Nanobody design against the bleomycin resistance protein

This site on the bleomycin resistance protein from Pseudomonadota poses a mixed chemical problem. Its strands present aromatic and aliphatic side chains among polar ones, and its loops add acidic groups and exposed backbone. A binder has to cover the greasy parts without leaving buried polar groups unpaired.

Target sequence: MSESIQFVAATPVLASLDIERSVNFFVSRLGFTKLYAAQGEYGIVSNGAVNIHFWACPDAGIPKATSCRVQVCGIEPLYRRCQTLGIVHPNAPLERKPWGNHEFGILDPDGNLVTFHECVDA

Starting nanobody (VHH): QLQLQESGPGLVKPSETLSLTCTVSGGGLLLPAVFWGWIRQPPGKGLEWIGHINFLGYTRYNPSLENRVTISVDTSKNQFSLKLSSVTAADTAVYYCARKEVIDNGGNVEVFHYRGQGTLVTVSS

All structures and changes in binding described here are computational predictions, unconfirmed by measurement. Each mutant is compared with the parent sequence, the best design up to that point. Numbering is sequential along each chain, and residues belong to the nanobody unless marked as the target's.

1. Tyr58Met in CDR2 and Asp104Asn in CDR3 edit the starting design, whose placement on the target is too uncertain to assign contacts. The mutant comes out behind in the prediction. It has no reliable placement either, so contacts cannot explain the result.

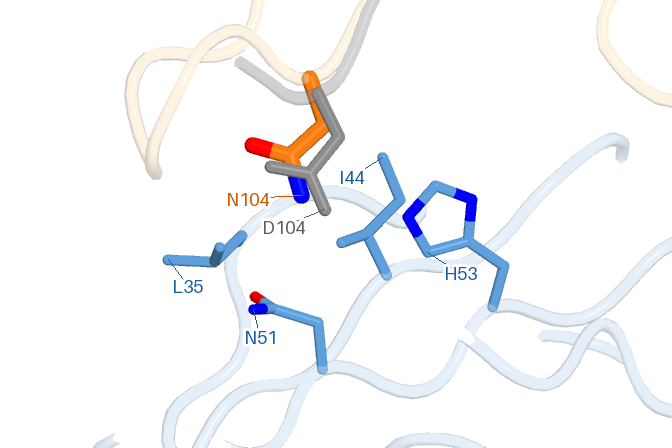
Asp104Asn near target Ile44, Asn51 and His53, with the old side chain gray, the new one orange and target residues blue. Throughout, dashed lines are the polar contacts of just the one model drawn; the description keeps to bonds found in a majority of the models.

2. Ala33Gly in CDR1 and Asp104Glu also edit residues with no assignable contacts. The pair is predicted to be beneficial and is carried forward. Glu104 lies against target Ile44 and hydrogen-bonds to target Asn51 and His53, while Gly33 grazes target Tyr42. Longer reach at 104, less bulk at 33, or both may let the nanobody settle.

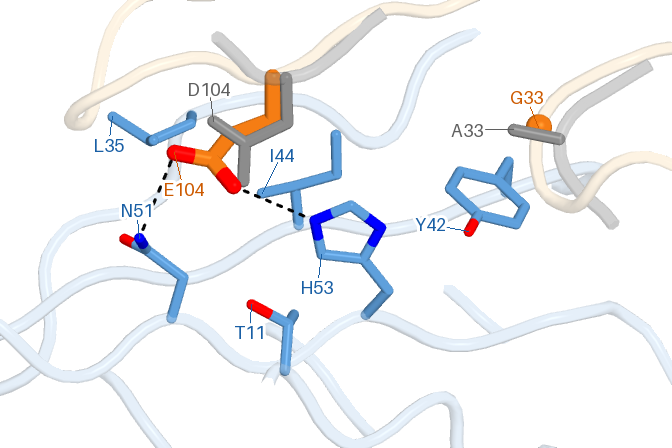
Asp104Glu and Ala33Gly with target Tyr42, Ile44, Asn51 and His53.

3. Gly33Arg replaces the glycine beside target Tyr42, and Val102Tyr replaces a CDR3 valine resting on target Tyr36 and Tyr42. The mutant is far inferior by the score. It no longer docks convincingly, perhaps because one or both larger side chains crowd the target tyrosines.

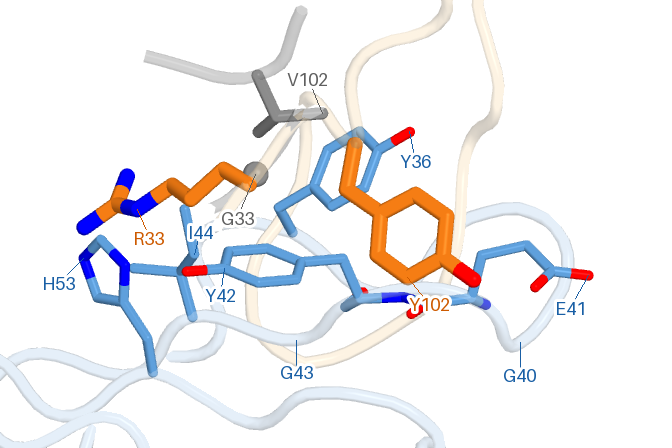
Val102Tyr and Gly33Arg, laid onto the parent's pose, with target Tyr36 and Tyr42.

4. Phe55His and Leu56Gly change two CDR2 residues that lean on target Trp55. This mutant comes out ahead in the prediction and becomes the parent sequence. His55 keeps the tryptophan contact, Gly56 nearly gives it up, and Asn54 gains a hydrogen bond to the backbone of target Ala56. Glycine may let the loop fit more closely, although this pair alone cannot assign credit.

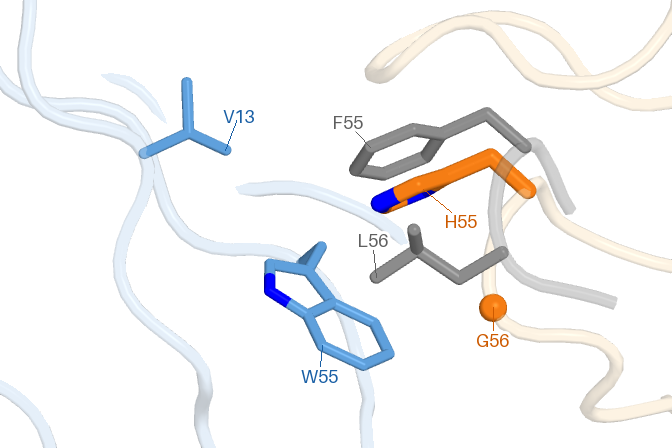
Phe55His and Leu56Gly with target Val13 and Trp55.

5. Pro32Leu alters a CDR1 contact with target Val13, and Arg60His replaces a CDR2 arginine hydrogen-bonded to the backbone of target Gln39. Together they are predicted to be deleterious. Leu32 reaches target Trp55 as well as Val13, but His60 makes no lasting contact. The lost hydrogen bond may outweigh the added packing.

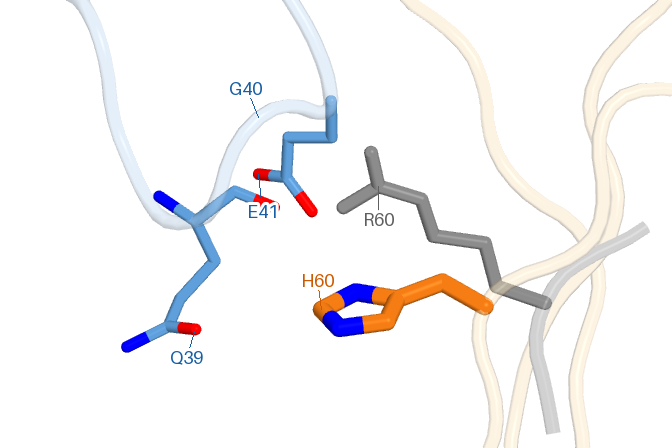
Arg60His with target Gln39, Gly40 and Glu41.

6. Gly33Ile puts a branched side chain where glycine skims target Tyr42. By the score, the mutant is far inferior. Ile33 does press against the tyrosine, so the cost probably lies in crowding or in losing a backbone shape that glycine allows.

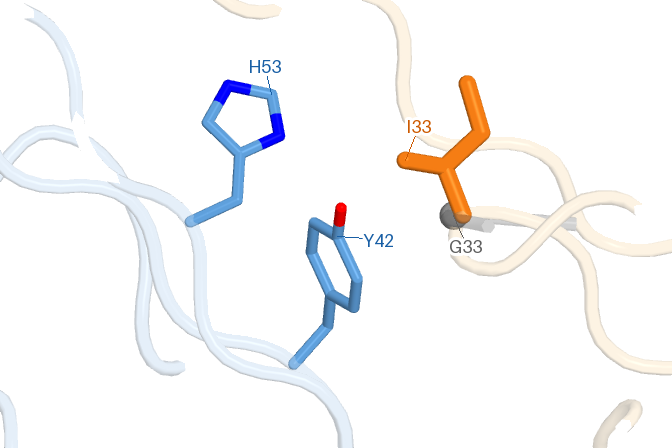
Gly33Ile with target Tyr42 and His53.

7. Tyr58Met replaces a ring lying on target Cys57 and Pro58, and Glu104Leu removes the hydrogen-bond partner of target Asn51 and His53. The combination is predicted to be neutral, and the parent sequence stays. Met58 keeps both contacts and adds target Ala56, while Leu104 meets target Leu35, Ile44 and Asn51. Target Glu41 loses its salt bridge to Lys100 but gains a hydrogen bond from His52. Gains and losses seem to cancel.

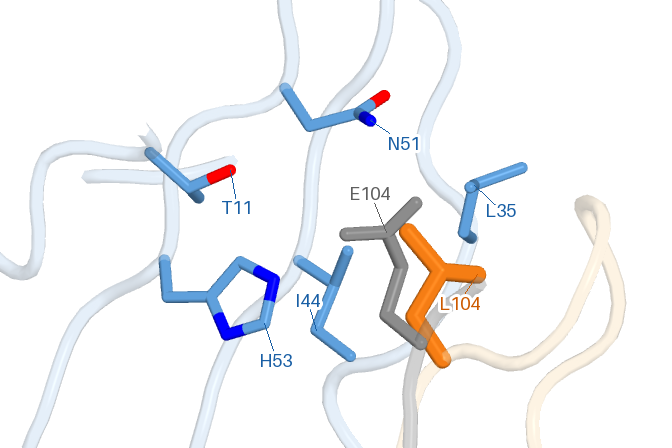
Glu104Leu with target Leu35, Ile44, Asn51 and His53.

8. Glu104Leu alone replaces the glutamate touching target Ile44, Asn51 and His53. It comes out about level in the prediction and is not kept. Leucine again reaches target Leu35, suggesting that hydrophobic contact can compensate for the hydrogen bonds. Comparison with the previous mutant implies that Tyr58Met matters little alongside Leu104.

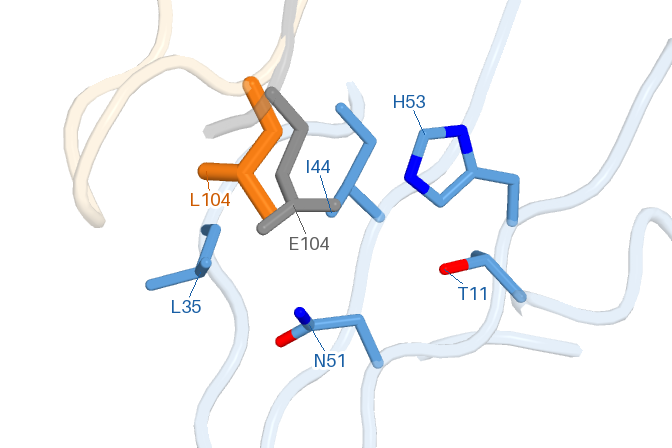
Glu104Leu with target Thr11, Leu35, Ile44, Asn51 and His53.

9. His55Asp changes the ring against target Trp55, and Arg60Ser shortens the side chain bonded to the backbone of target Gln39. The prediction puts this mutant far behind. Asp55 only brushes the tryptophan, and Ser60 has no stable partner. Both losses may count, as may a more negative CDR2 near target Glu41.

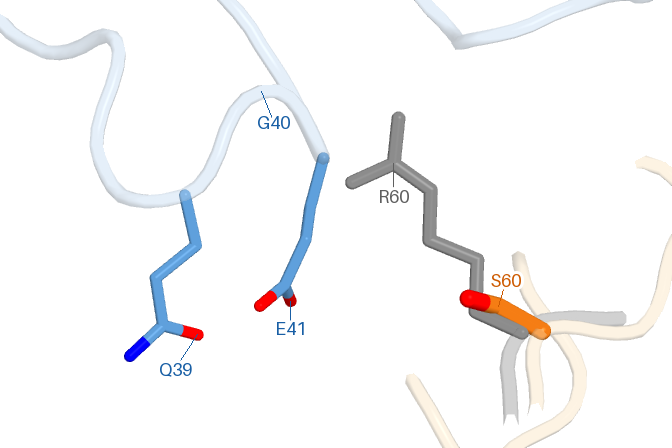
Arg60Ser with target Gln39, Gly40 and Glu41.

10. Gly33Leu enlarges the residue in faint contact with target Tyr42. The edit is predicted to be deleterious. Leu33 sits against the tyrosine, while Tyr58 loses target Pro58, which suggests that bulk here disturbs the fit of CDR2.

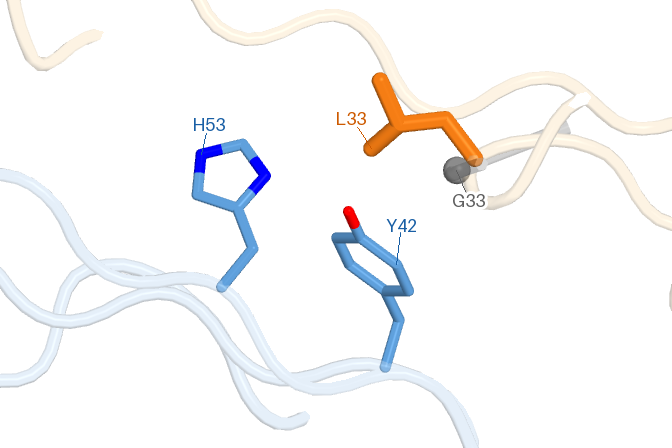
Gly33Leu with target Tyr42 and His53.

11. Glu104Pro replaces the glutamate that covers target Ile44 and bonds to target Asn51 and His53. The mutant is inferior by the score. Proline touches target Ile44 and His53, but offers neither glutamate's hydrogen bonds nor leucine's reach to target Leu35. Its rigid backbone may also shift the binder, since Phe35 leaves target Tyr42 and Tyr58 leaves target Pro58.

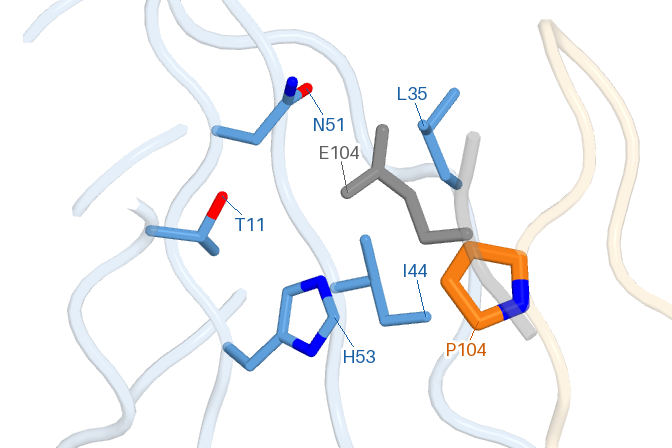
Glu104Pro with target Leu35, Ile44, Asn51 and His53.

12. Val111Phe enlarges a CDR3 residue resting on target Tyr36. It comes out behind in the prediction. Phe111 keeps that partner, but Phe35 loses target Tyr42 and Tyr58 trades target Pro58 for Glu41. The larger ring may nudge the whole interface into a poorer fit.

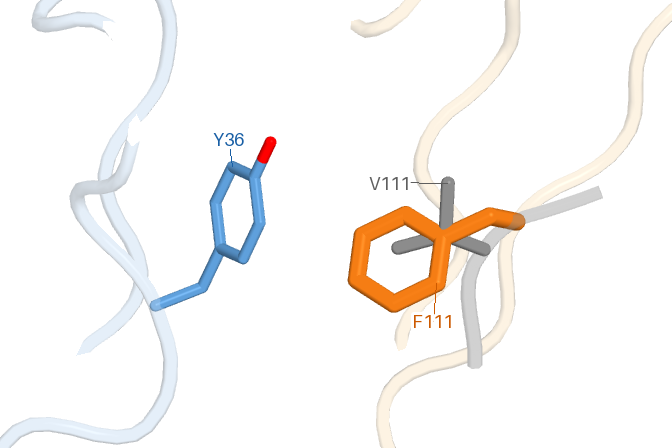
Val111Phe with target Tyr36.

13. Trp36Asp changes a CDR1 residue with no persistent target contact. The mutant is superior by the score and becomes the parent sequence. Asp36 has no lasting contact either, so the contacts do not explain the gain. An indirect effect on loop shape is possible.

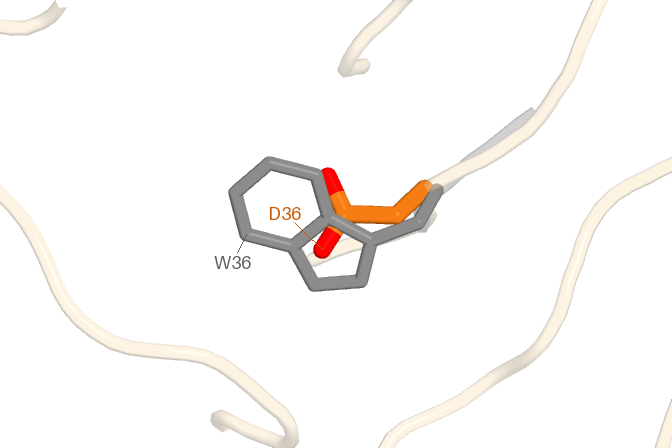
Trp36Asp, with no target residue close enough to draw.

14. Gly33Ala restores a methyl group beside target Tyr42, and Tyr58Asn removes a ring that now spans target Trp55, Cys57 and Pro58. The pair is predicted to be strongly deleterious. Ala33 contacts the tyrosine, while Asn58 reaches only target Ala56. Lost hydrophobic cover at 58 and crowding at 33 are both plausible causes.

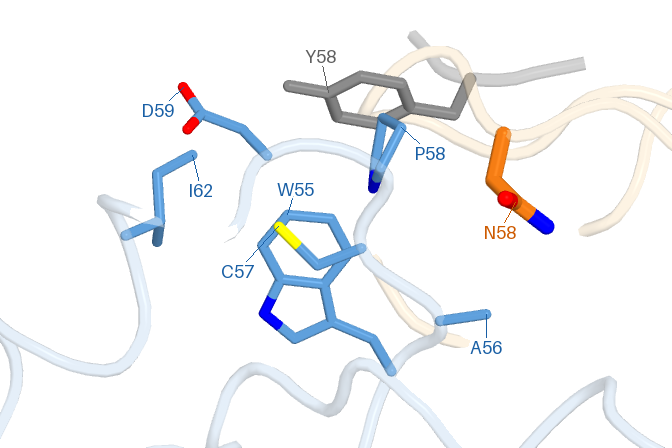
Tyr58Asn with target Trp55, Ala56, Cys57 and Pro58.

15. Asn54Ile removes the amide bonded to the backbone of target Ala56, and Tyr58Leu replaces the ring over target Trp55, Cys57 and Pro58. This mutant falls far behind in the prediction. Ile54 merely grazes target Glu41 and Ala56, Leu58 touches only that alanine, and Lys100 loses its salt bridge. Either edit could be responsible for the poorer fit.

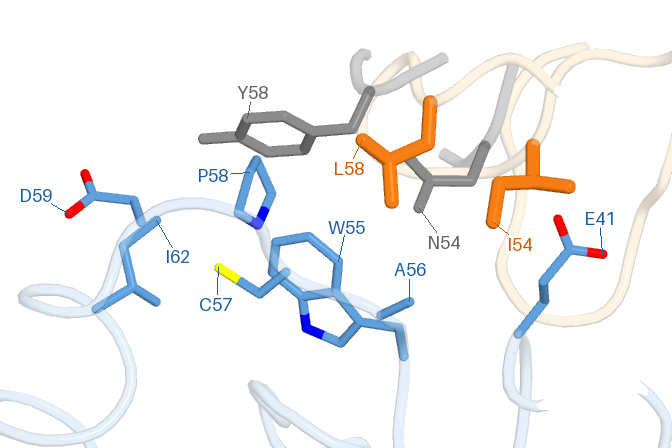
Tyr58Leu and Asn54Ile with target Glu41, Trp55, Ala56, Cys57 and Pro58.

16. Phe35Met changes a CDR1 ring against target Glu41 and Tyr42, and Arg60Gln replaces an arginine now bonded to the backbone of target Gln39 and Gly40. The score is about unchanged, and neither edit is kept. Met35 retains target Glu41, and Gln60 still bonds to target Gly40. Unlike histidine or serine, glutamine appears able to reach this loop.

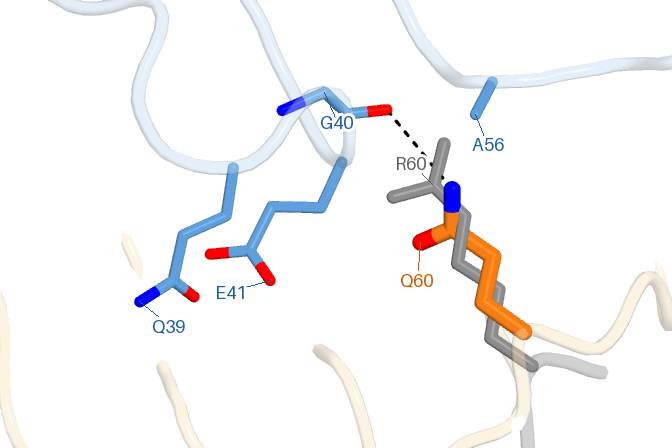
Arg60Gln with target Gln39, Gly40 and Glu41.

17. Gly56Leu restores the starting residue where glycine lightly touches target Trp55. The mutant is far inferior by the score. Leucine regains the tryptophan contact, but Asn54 and Arg60 lose their bonds to target Ala56 and Gln39, respectively, and Tyr58 leaves target Cys57. This isolates the value of Gly56, which probably lets its neighbors seat properly.

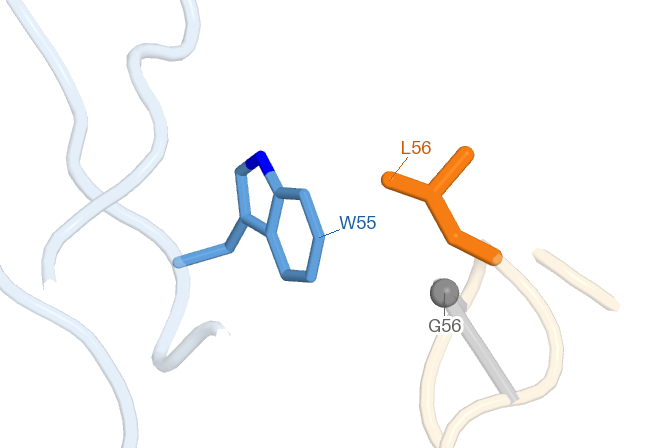
Gly56Leu with target Trp55.

18. Val102Ile and Val111Ile each add a carbon to a residue lying on target Tyr36. They are predicted to be neutral and are not carried forward. Both keep that contact, and Ile102 adds target Tyr42 while Val109 loses target Ile44, apparently an even trade.

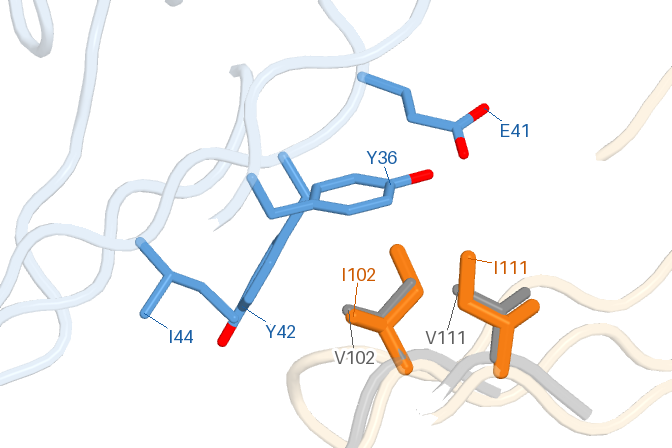
Val102Ile and Val111Ile with target Tyr36, Tyr42 and Ile44.

The best design carries Ala33Gly, Trp36Asp, Phe55His, Leu56Gly and Asp104Glu. It comes out far ahead of the start in the prediction, with moderate confidence in its modelled interface.

Final sequence: QLQLQESGPGLVKPSETLSLTCTVSGGGLLLPGVFDGWIRQPPGKGLEWIGHINHGGYTRYNPSLENRVTISVDTSKNQFSLKLSSVTAADTAVYYCARKEVIENGGNVEVFHYRGQGTLVTVSS

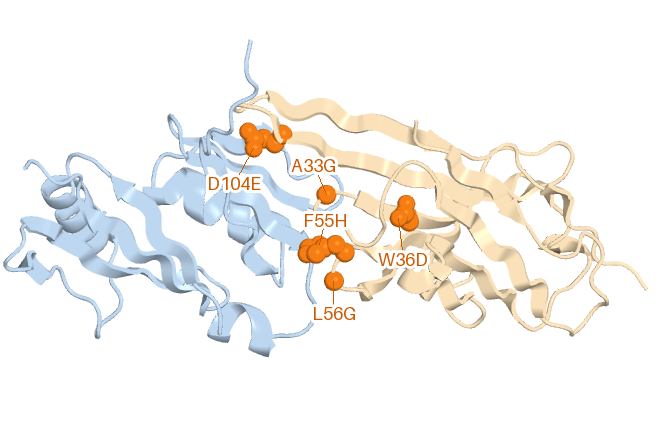
The final complex, with the target pale blue, the nanobody pale orange and side chains that differ from the start as orange spheres.

In CDR3, the predictions favor compact aliphatic residues at 102, 109 and 111 around target Tyr36, with Lys100 bonding to that tyrosine and pairing with target Glu41. Position 104 suits either glutamate, bonded to target Asn51 and His53, or leucine against target Leu35 and Ile44.

In CDR2, they favor a ring at 55 and a large side chain such as tyrosine at 58 over target Trp55 to Pro58. Asn54 and a long hydrogen-bond donor at 60 engage the target backbone, while His52 and CDR1's Phe35 lie against target Glu41. Aspartate is preferred to tryptophan at 36 for no evident reason.

Glycine is favored at 33 and 56, where larger residues add local contact yet worsen the prediction. Proline at 104 and phenylalanine at 111 are also disfavored, as are shorter side chains at 58 and 60, though that last evidence comes only from paired edits.